# Nanobody changes against a Micromonospora monooxygenase

The site on this Micromonospora antibiotic biosynthesis monooxygenase posed a problem of mixed charge. Acidic and basic side chains sat close together across a helical stretch and neighbouring strands, with a few nonpolar residues between them. A binder had to complement one charge without being repelled by the next.

Target sequence: MLTLVAIVEFPTGAESDGQRYEDDVLALLGRHGGELERRLRSTAGRSEVHVIRFADRAGYESFLVDPQRAALRTALGEAAPTTRVIEVHEV

Starting nanobody: EVQLVESGGGVVQPGGSLRLSCVASRIISGRSAMAWYRQTPGNQRDWLATINRLGTLDYADSVKGRFTVSRDNAKNTVYLQMNSLRPEDTALYYCRDVLRVYWGQGTLVTVSS

The two are predicted to dock like this:
């Protein structure tokens, strides 16, 4: 079991395109044994926080290199969000 | 605001077929990605299939060729057609908007001789 917190920041003016990108990327989680636990959006809509669980690290690694995920990011270009990922656990 | 209700489960013999329905209680965008899962007691939920925003289908190897997902946007419904059912397909079946964090009660499928 692997739990991640992803902090997503959208470029100014690209919030809607970035949010759709995140919708499409999150739809790929299931095939990699991943599951969205929480999705939070900042009040201004410029940031999101995702809590994602993977059955194991191999699933997370295959998600990172998924060609469809890569194609989605390439299509977005300069509007692509920046994402910081933190591995977490219960305390 | 949107609630998903699974139905169509039941008892069926091996080799049989069932069609599950997942009906939204309110209008959902036909652009939502929807997925089917199943769960047996004491185990994690297994992903079975996804229909993405653009209508692209993806299936787990364990059900590929036997299960088919379809969507009827006019009825706010996603279907899981299950053919060539086996005893190991016995489970509680869930649909999910992949962007939502809540699970419904599911619909029970029992495959037994």
């Amino acid at each position: 079991m692997l739990t991640l917190v992803a902090i997503v920041e959208f470029p100014t003016g690209a919030e809607s395109d970035g949010q759709r990108y995140e919708d499409d990327v999150l739809a790929l989680l299931g095939r990699h044994g991943g599951e969205l636990e929480r999705r939070l959006r900042s009040t201004a809509g410029r940031s999101e926080v995702h809590v994602i669980r993977f059955a194991d690290r191999a699933g997370y690694e295959s998600f990172l290199v998924d060609p469809q995920r890569a194609a989605l990011r390439t299509a977005l270009g300069e509007a692509a969000p920046t994402t910081r990922v933190i591995e977490v656990h219960e305390v | 605001e949107v609630q998903l209700v699974e139905s169509g489960g039941g008892v069926v013999q091996p080799g049989g077929s069932l069609r599950l329905s997942c009906v939204a209680s309110r209008i959902i965008s036909g652009r939502s990605a929807m997925a089917w899962y199943r769960q047996t007691p004491g185990n994690q939920r297994d992903w079975l299939a996804t229909i993405n925003r653009l209508g692209t289908l993806d299936y787990a190897d364990s059900v590929k060729g036997r299960f088919t997902v379809s969507r009827d946007n006019a009825k706010n419904t996603v279907y899981l057609q299950m053919n060539s059912l086996r005893p190991e397909d016995t489970a509680l079946y869930y649909c999910r908007d992949v962007l939502r964090v809540y699970w419904g009660q599911g619909t029970l499928v029992t495959v037994s001789s």

All structures and binding shifts here were computed, and none was checked by measurement. Numbering is sequential along each chain, not an antibody scheme. Changed residues belong to the nanobody and their contact partners to the target. Each mutant was built on the baseline, the best design up to that point.

## 1. Thr50Ser, Asn52Val

In CDR2, Thr50 grazed the target's Ala27, and Asn52 had no stable contact. With these changes, the binder ended up with far worse predicted binding. It could not be placed reliably on the target, so contacts offered no explanation.

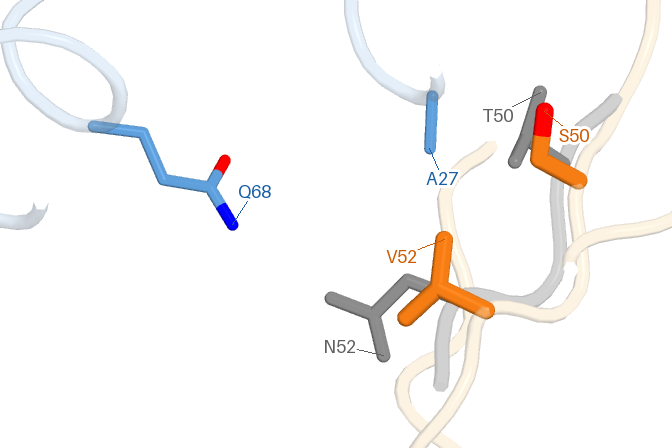
Asn52Val and Thr50Ser with target Ala27 and Gln68; old side chains are gray, new ones orange and target residues blue. Here and below, any dashes link polar atoms that lie close in one sampled model; the text follows the consensus of the predictions, so the two can differ.

## 2. Leu99Ser, Arg100Gln

In CDR3, Leu99 packed against the target's Asp23 and Leu26, while Arg100 had no regular partner. These changes raised predicted affinity, and the mutant became the baseline. Ser99 only brushed Asp23, Leu26, Leu36 and Arg39, Gln100 grazed Leu36, and the nanobody's Val101 gained packing on Leu36. Shedding bulk and a positive charge may have let the loop settle near the basic strand.

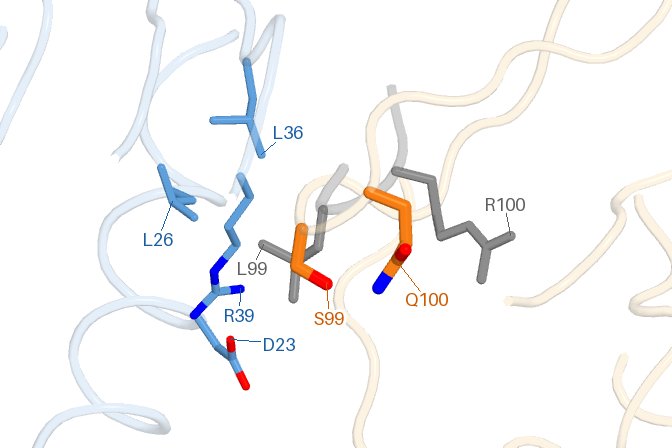
Leu99Ser and Arg100Gln with target Asp23, Leu26, Leu36 and Arg39.

## 3. Ala33Ser, Thr56Phe, Val98Ala

Ala33 in CDR1 grazed the target's Ala27, Val98 in CDR3 packed on it, and Thr56 in CDR2 had no lasting contact. Against the baseline, this mutant likely won on predicted binding, and all three changes were kept. The contacts stayed the same and did not explain the gain, although Ala98 showed that a methyl group could still reach Ala27.

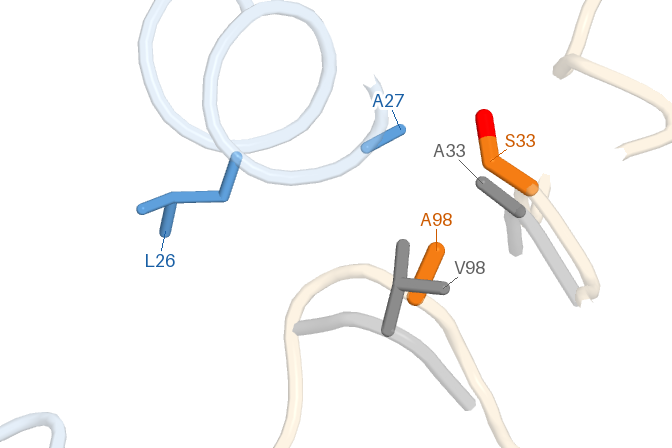
Val98Ala and Ala33Ser with target Leu26 and Ala27.

## 4. Ser33Arg, Ala98Ser

Ser33 lay lightly against the target's Ala27, where Ala98 packed. Built from the baseline, the mutant was predicted to be much the weaker binder. Arg33 packed on the helix and formed salt bridges with Asp23 and Asp24, and Ser98 still met Ala27. However, the nanobody's Arg53 left the target's Arg20, and its Arg31 approached that like charge. Crowded arginines, or a hydroxyl against nonpolar Ala27, may have outweighed the new bridges.

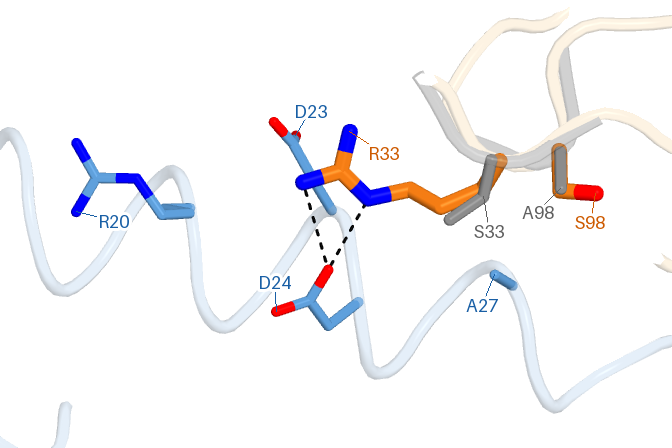
Ser33Arg and Ala98Ser with target Arg20, Asp23, Asp24 and Ala27.

## 5. Arg53Gln, Ala98Glu, Val101Ile

Arg53 in CDR2 formed a salt bridge with the target's Asp24 and packed on Arg20 despite their like charges. Ala98 met Ala27, and Val101 lay along Leu36, Glu37 and Arg38. Benchmarked against the baseline, the mutant ranked far lower for predicted binding. Gln53 made only a neutral hydrogen bond and packing contact with Asp24, while Glu98 and Ile101 kept their partners. Placing a carboxylate against Ala27 was a plausible cost, as was losing the bridge.

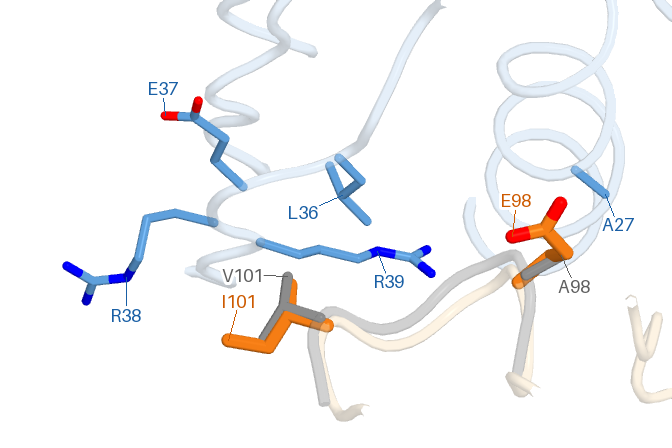
Val101Ile and Ala98Glu with target Ala27 and Leu36 to Arg39.

## 6. Arg53Gly, Arg96Pro, Val101Pro

Arg53 bridged to the target's Asp24, Arg96 in CDR3 hydrogen-bonded to the Leu36 backbone, and Val101 packed along the strand. The binder ended up with about the same predicted binding, so the baseline stayed. Gly53 and Pro96 lost their contacts, while Pro101 kept the packing. The contacts did not explain the tie; perhaps a stiffer CDR3 offset the losses.

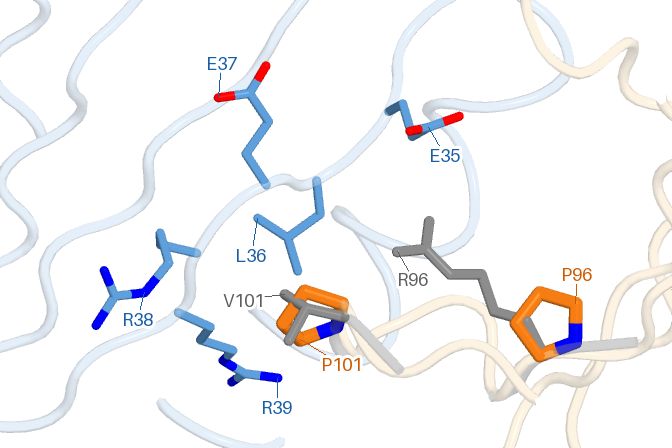
Val101Pro and Arg96Pro with target Glu35 to Arg39.

## 7. Arg53Lys, Asp58Thr

Arg53 paired with the target's Asp24, and Asp58, also in CDR2, with the target's Arg31. The changes sharply lowered predicted affinity. No dependable complex emerged. Lysine kept the positive charge, but that was apparently insufficient with the acid at 58 gone.

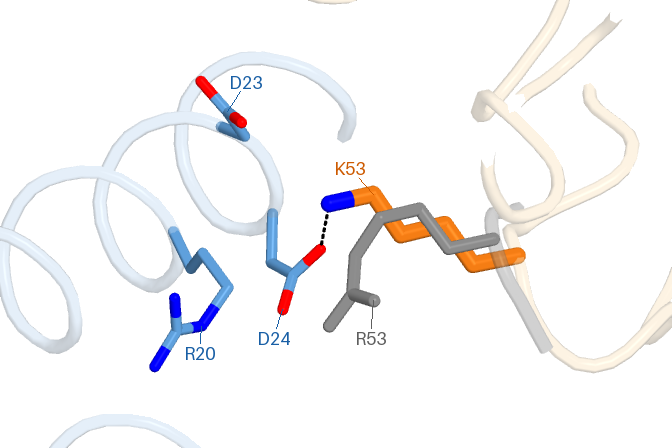
Arg53Lys with target Arg20, Asp23 and Asp24.

## 8. Leu54Tyr, Val101Ala

Leu54 in CDR2 had no stable partner, and Val101 packed on the target's Leu36, Glu37 and Arg38. In the predictions, this mutant likely beat the baseline on binding, and it took over that role. Tyr54 packed on Asp24 and hydrogen-bonded to it, while Ala101 kept all three strand contacts. A hydroxyl suits a carboxylate and may have helped, though the two changes were not separated.

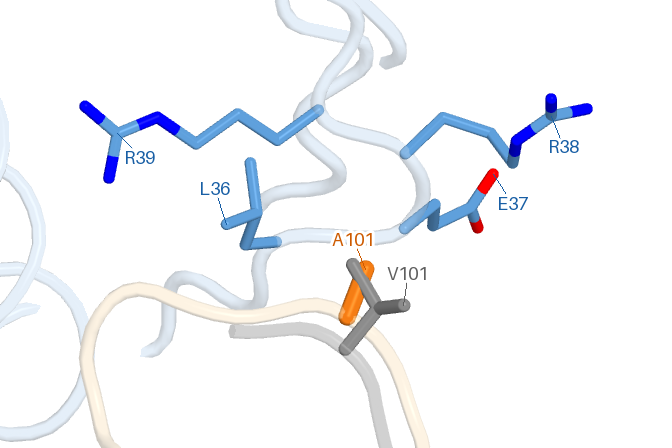
Val101Ala with target Leu36 to Arg39.

## 9. Arg53Gly, Asp58Ser

Arg53 now bridged to both Asp23 and Asp24 of the target, and Asp58 to the target's Arg31. This mutant was modelled as a far weaker binder than the baseline. Neither new residue held a contact, and the nanobody's Tyr54 also let go of Asp24. Removing both charged anchors probably loosened CDR2 as a whole.

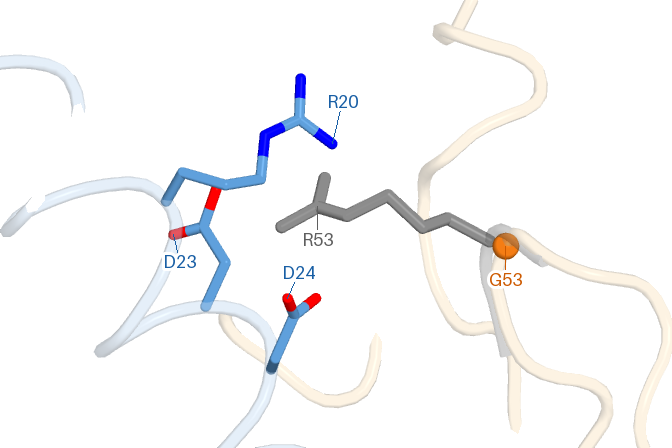
Arg53Gly with target Arg20, Asp23 and Asp24.

## 10. Tyr54Leu, Ser99Asn

Tyr54 hydrogen-bonded to the target's Asp24. Ser99 by now packed on Asp23 and bonded to Arg39 through its backbone. Set beside the baseline, the mutant ranked lower for computed binding. Leu54 lost Asp24, and Asn99 stayed on Asp23, trading the Arg39 bond for one to the Asp23 backbone. Either loss could have mattered.

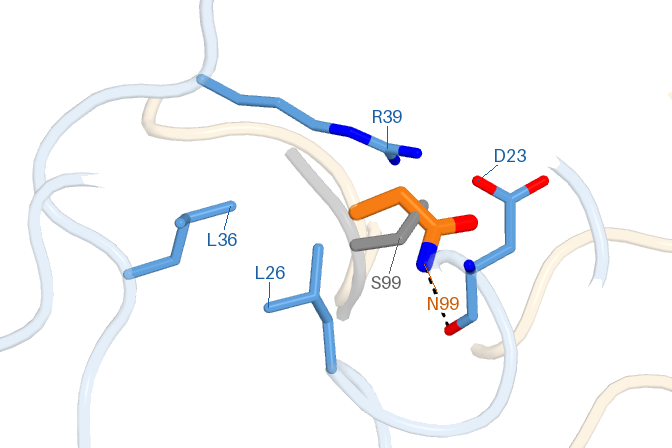
Ser99Asn with target Asp23, Leu26, Leu36 and Arg39.

## 11. Ser29Lys, Gly30Pro, Thr50Leu

Ser29 and Gly30 in CDR1 had no steady partners, and Thr50 grazed the target's Ala27. The binder was predicted to bind about as well as before, leaving the baseline in place. Lys29 brushed Asp23, Pro30 found no partner, and Leu50 packed on Ala27, apparently adding little.

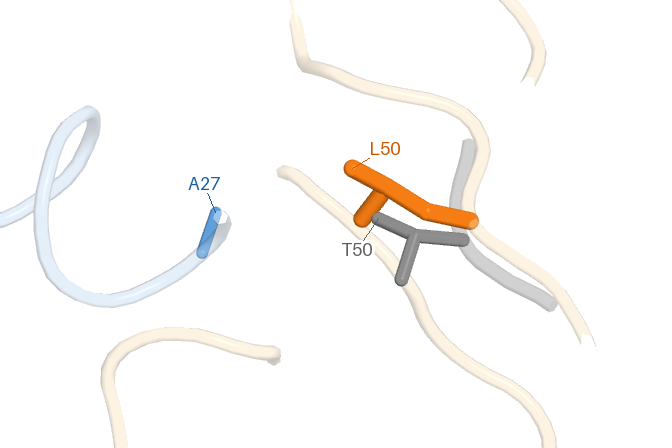
Thr50Leu with target Ala27.

## 12. Ile28Lys, Thr50Leu

Ile28 in CDR1 made no regular contact, and Thr50 just reached the target's Ala27. The changes left predicted affinity essentially unchanged and were not kept. Lys28 had no partner, and this time Leu50 only skimmed Ala27, suggesting that both positions were peripheral.

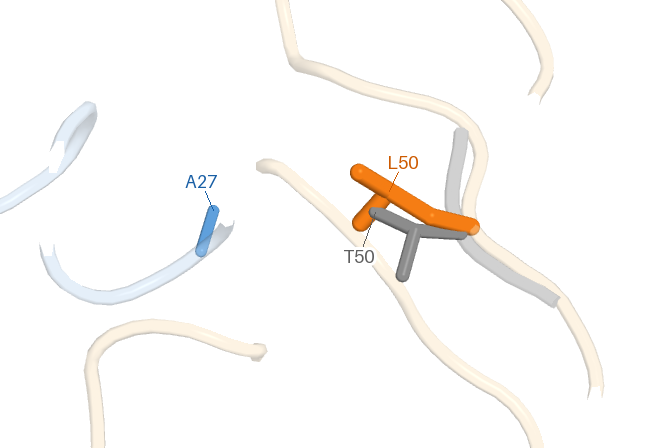
Thr50Leu beside the target's Ala27.

## 13. Thr50Ala, Tyr54Phe, Ala101Asp

Thr50 grazed the target's Ala27, Tyr54 bonded to Asp24, and Ala101 packed on Leu36 to Arg38. Against the baseline, the mutant likely lost on predicted binding. Ala50 and Phe54 held no contacts. Asp101 gained a salt bridge with Arg38 and a bond to the Arg39 backbone, but left Leu36 and Glu37. The new pairing seemingly did not repay the lost packing and hydroxyl.

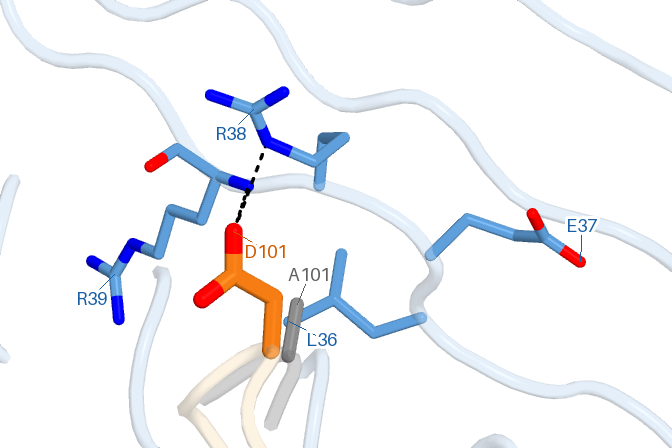
Ala101Asp with target Leu36 to Arg39.

## 14. Arg53Gly, Asp58Asn

Arg53 paired with the target's Asp23 and Asp24, and Asp58 with the target's Arg31. The resulting mutant was expected to be a much weaker binder than the baseline. Its position on the target was uncertain. Asparagine resembles aspartate in shape but lacks its charge, so the loss of both charged anchors was again a likely cause.

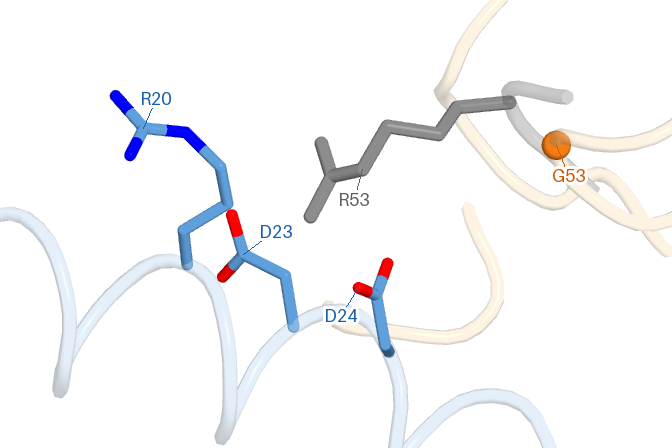
Arg53Gly beside the target's Arg20, Asp23 and Asp24.

## 15. Arg53Ser, Gln100Glu, Ala101Ile

Arg53 bridged the target's two helical aspartates, Gln100 brushed Leu36 and Arg39, and Ala101 packed along the strand. Compared with the baseline, the mutant ranked far lower for predicted binding. Ser53 managed a hydrogen bond to Asp24, Glu100 only grazed Leu36, and Ile101 found no new partners. The nanobody's Tyr54 and Trp103 lost their packing on Asp24 and Glu35, respectively. Weaker charge pairing and added bulk may have shifted the fit.

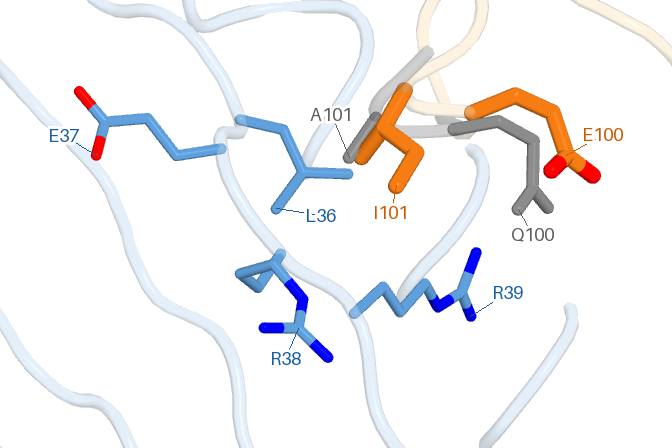
Ala101Ile and Gln100Glu with target Leu36 to Arg39.

## 16. Tyr54Phe, Ser99Asn

Tyr54 bonded to the target's Asp24, while Ser99 met Asp23 and Arg39. The binder ended up with worse predicted binding. Phe54 barely reached Asp24, and Asn99 again swapped Arg39 for the Asp23 backbone, although the nanobody's Trp103 gained a hydrogen bond to Glu35. The ring alone did not appear to hold Asp24, but Asn99 could equally have caused the decline.

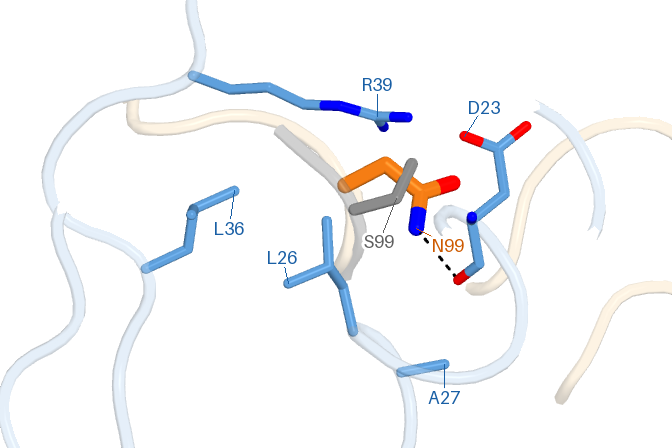
Ser99Asn with target Asp23, Leu26, Ala27, Leu36 and Arg39.

## The resulting design

Mutant 8 was the best overall, with a confidently modelled interface and far better predicted binding than the start. It carried Ala33Ser, Leu54Tyr, Thr56Phe, Val98Ala, Leu99Ser, Arg100Gln and Val101Ala.

Final sequence: EVQLVESGGGVVQPGGSLRLSCVASRIISGRSSMAWYRQTPGNQRDWLATINRYGFLDYADSVKGRFTVSRDNAKNTVYLQMNSLRPEDTALYYCRDASQAYWGQGTLVTVSS

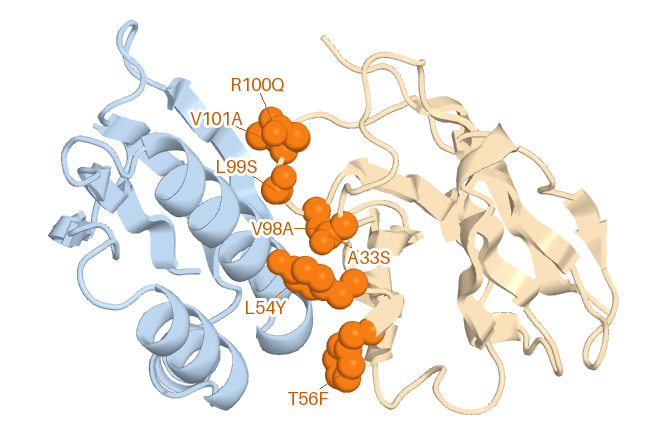
The final complex, with the target pale blue, the binder pale orange and side chains that differ from the start as orange spheres.

## What the predictions favored

On the target's helix, the predictions favored a CDR2 that answered each charge: Arg53 for Asp23 and Asp24, the Tyr54 hydroxyl for Asp24, and Asp58 for the target's Arg31. In CDR3 they favored small side chains, with Ala98 on Ala27, Ser99 between Asp23 and Arg39, and Ala101 along Leu36 to Arg38. The nanobody's Arg96 bonded to the Leu36 backbone. In its framework, Trp47 packed on the target's Gly30 and Arg31, and Arg45 and Trp103 met Glu35.

The clearest thing to avoid was replacing Arg53 and Asp58 together, although Arg53 was lost without predicted penalty in the double-proline mutant. Mutants with a polar residue at 98, Asn99, Ile101 or no hydroxyl at 54 also fared worse than their baselines, as did those adding salt bridges from 33 or 101. Because changes always came in groups, these preferences remained inferences from combinations.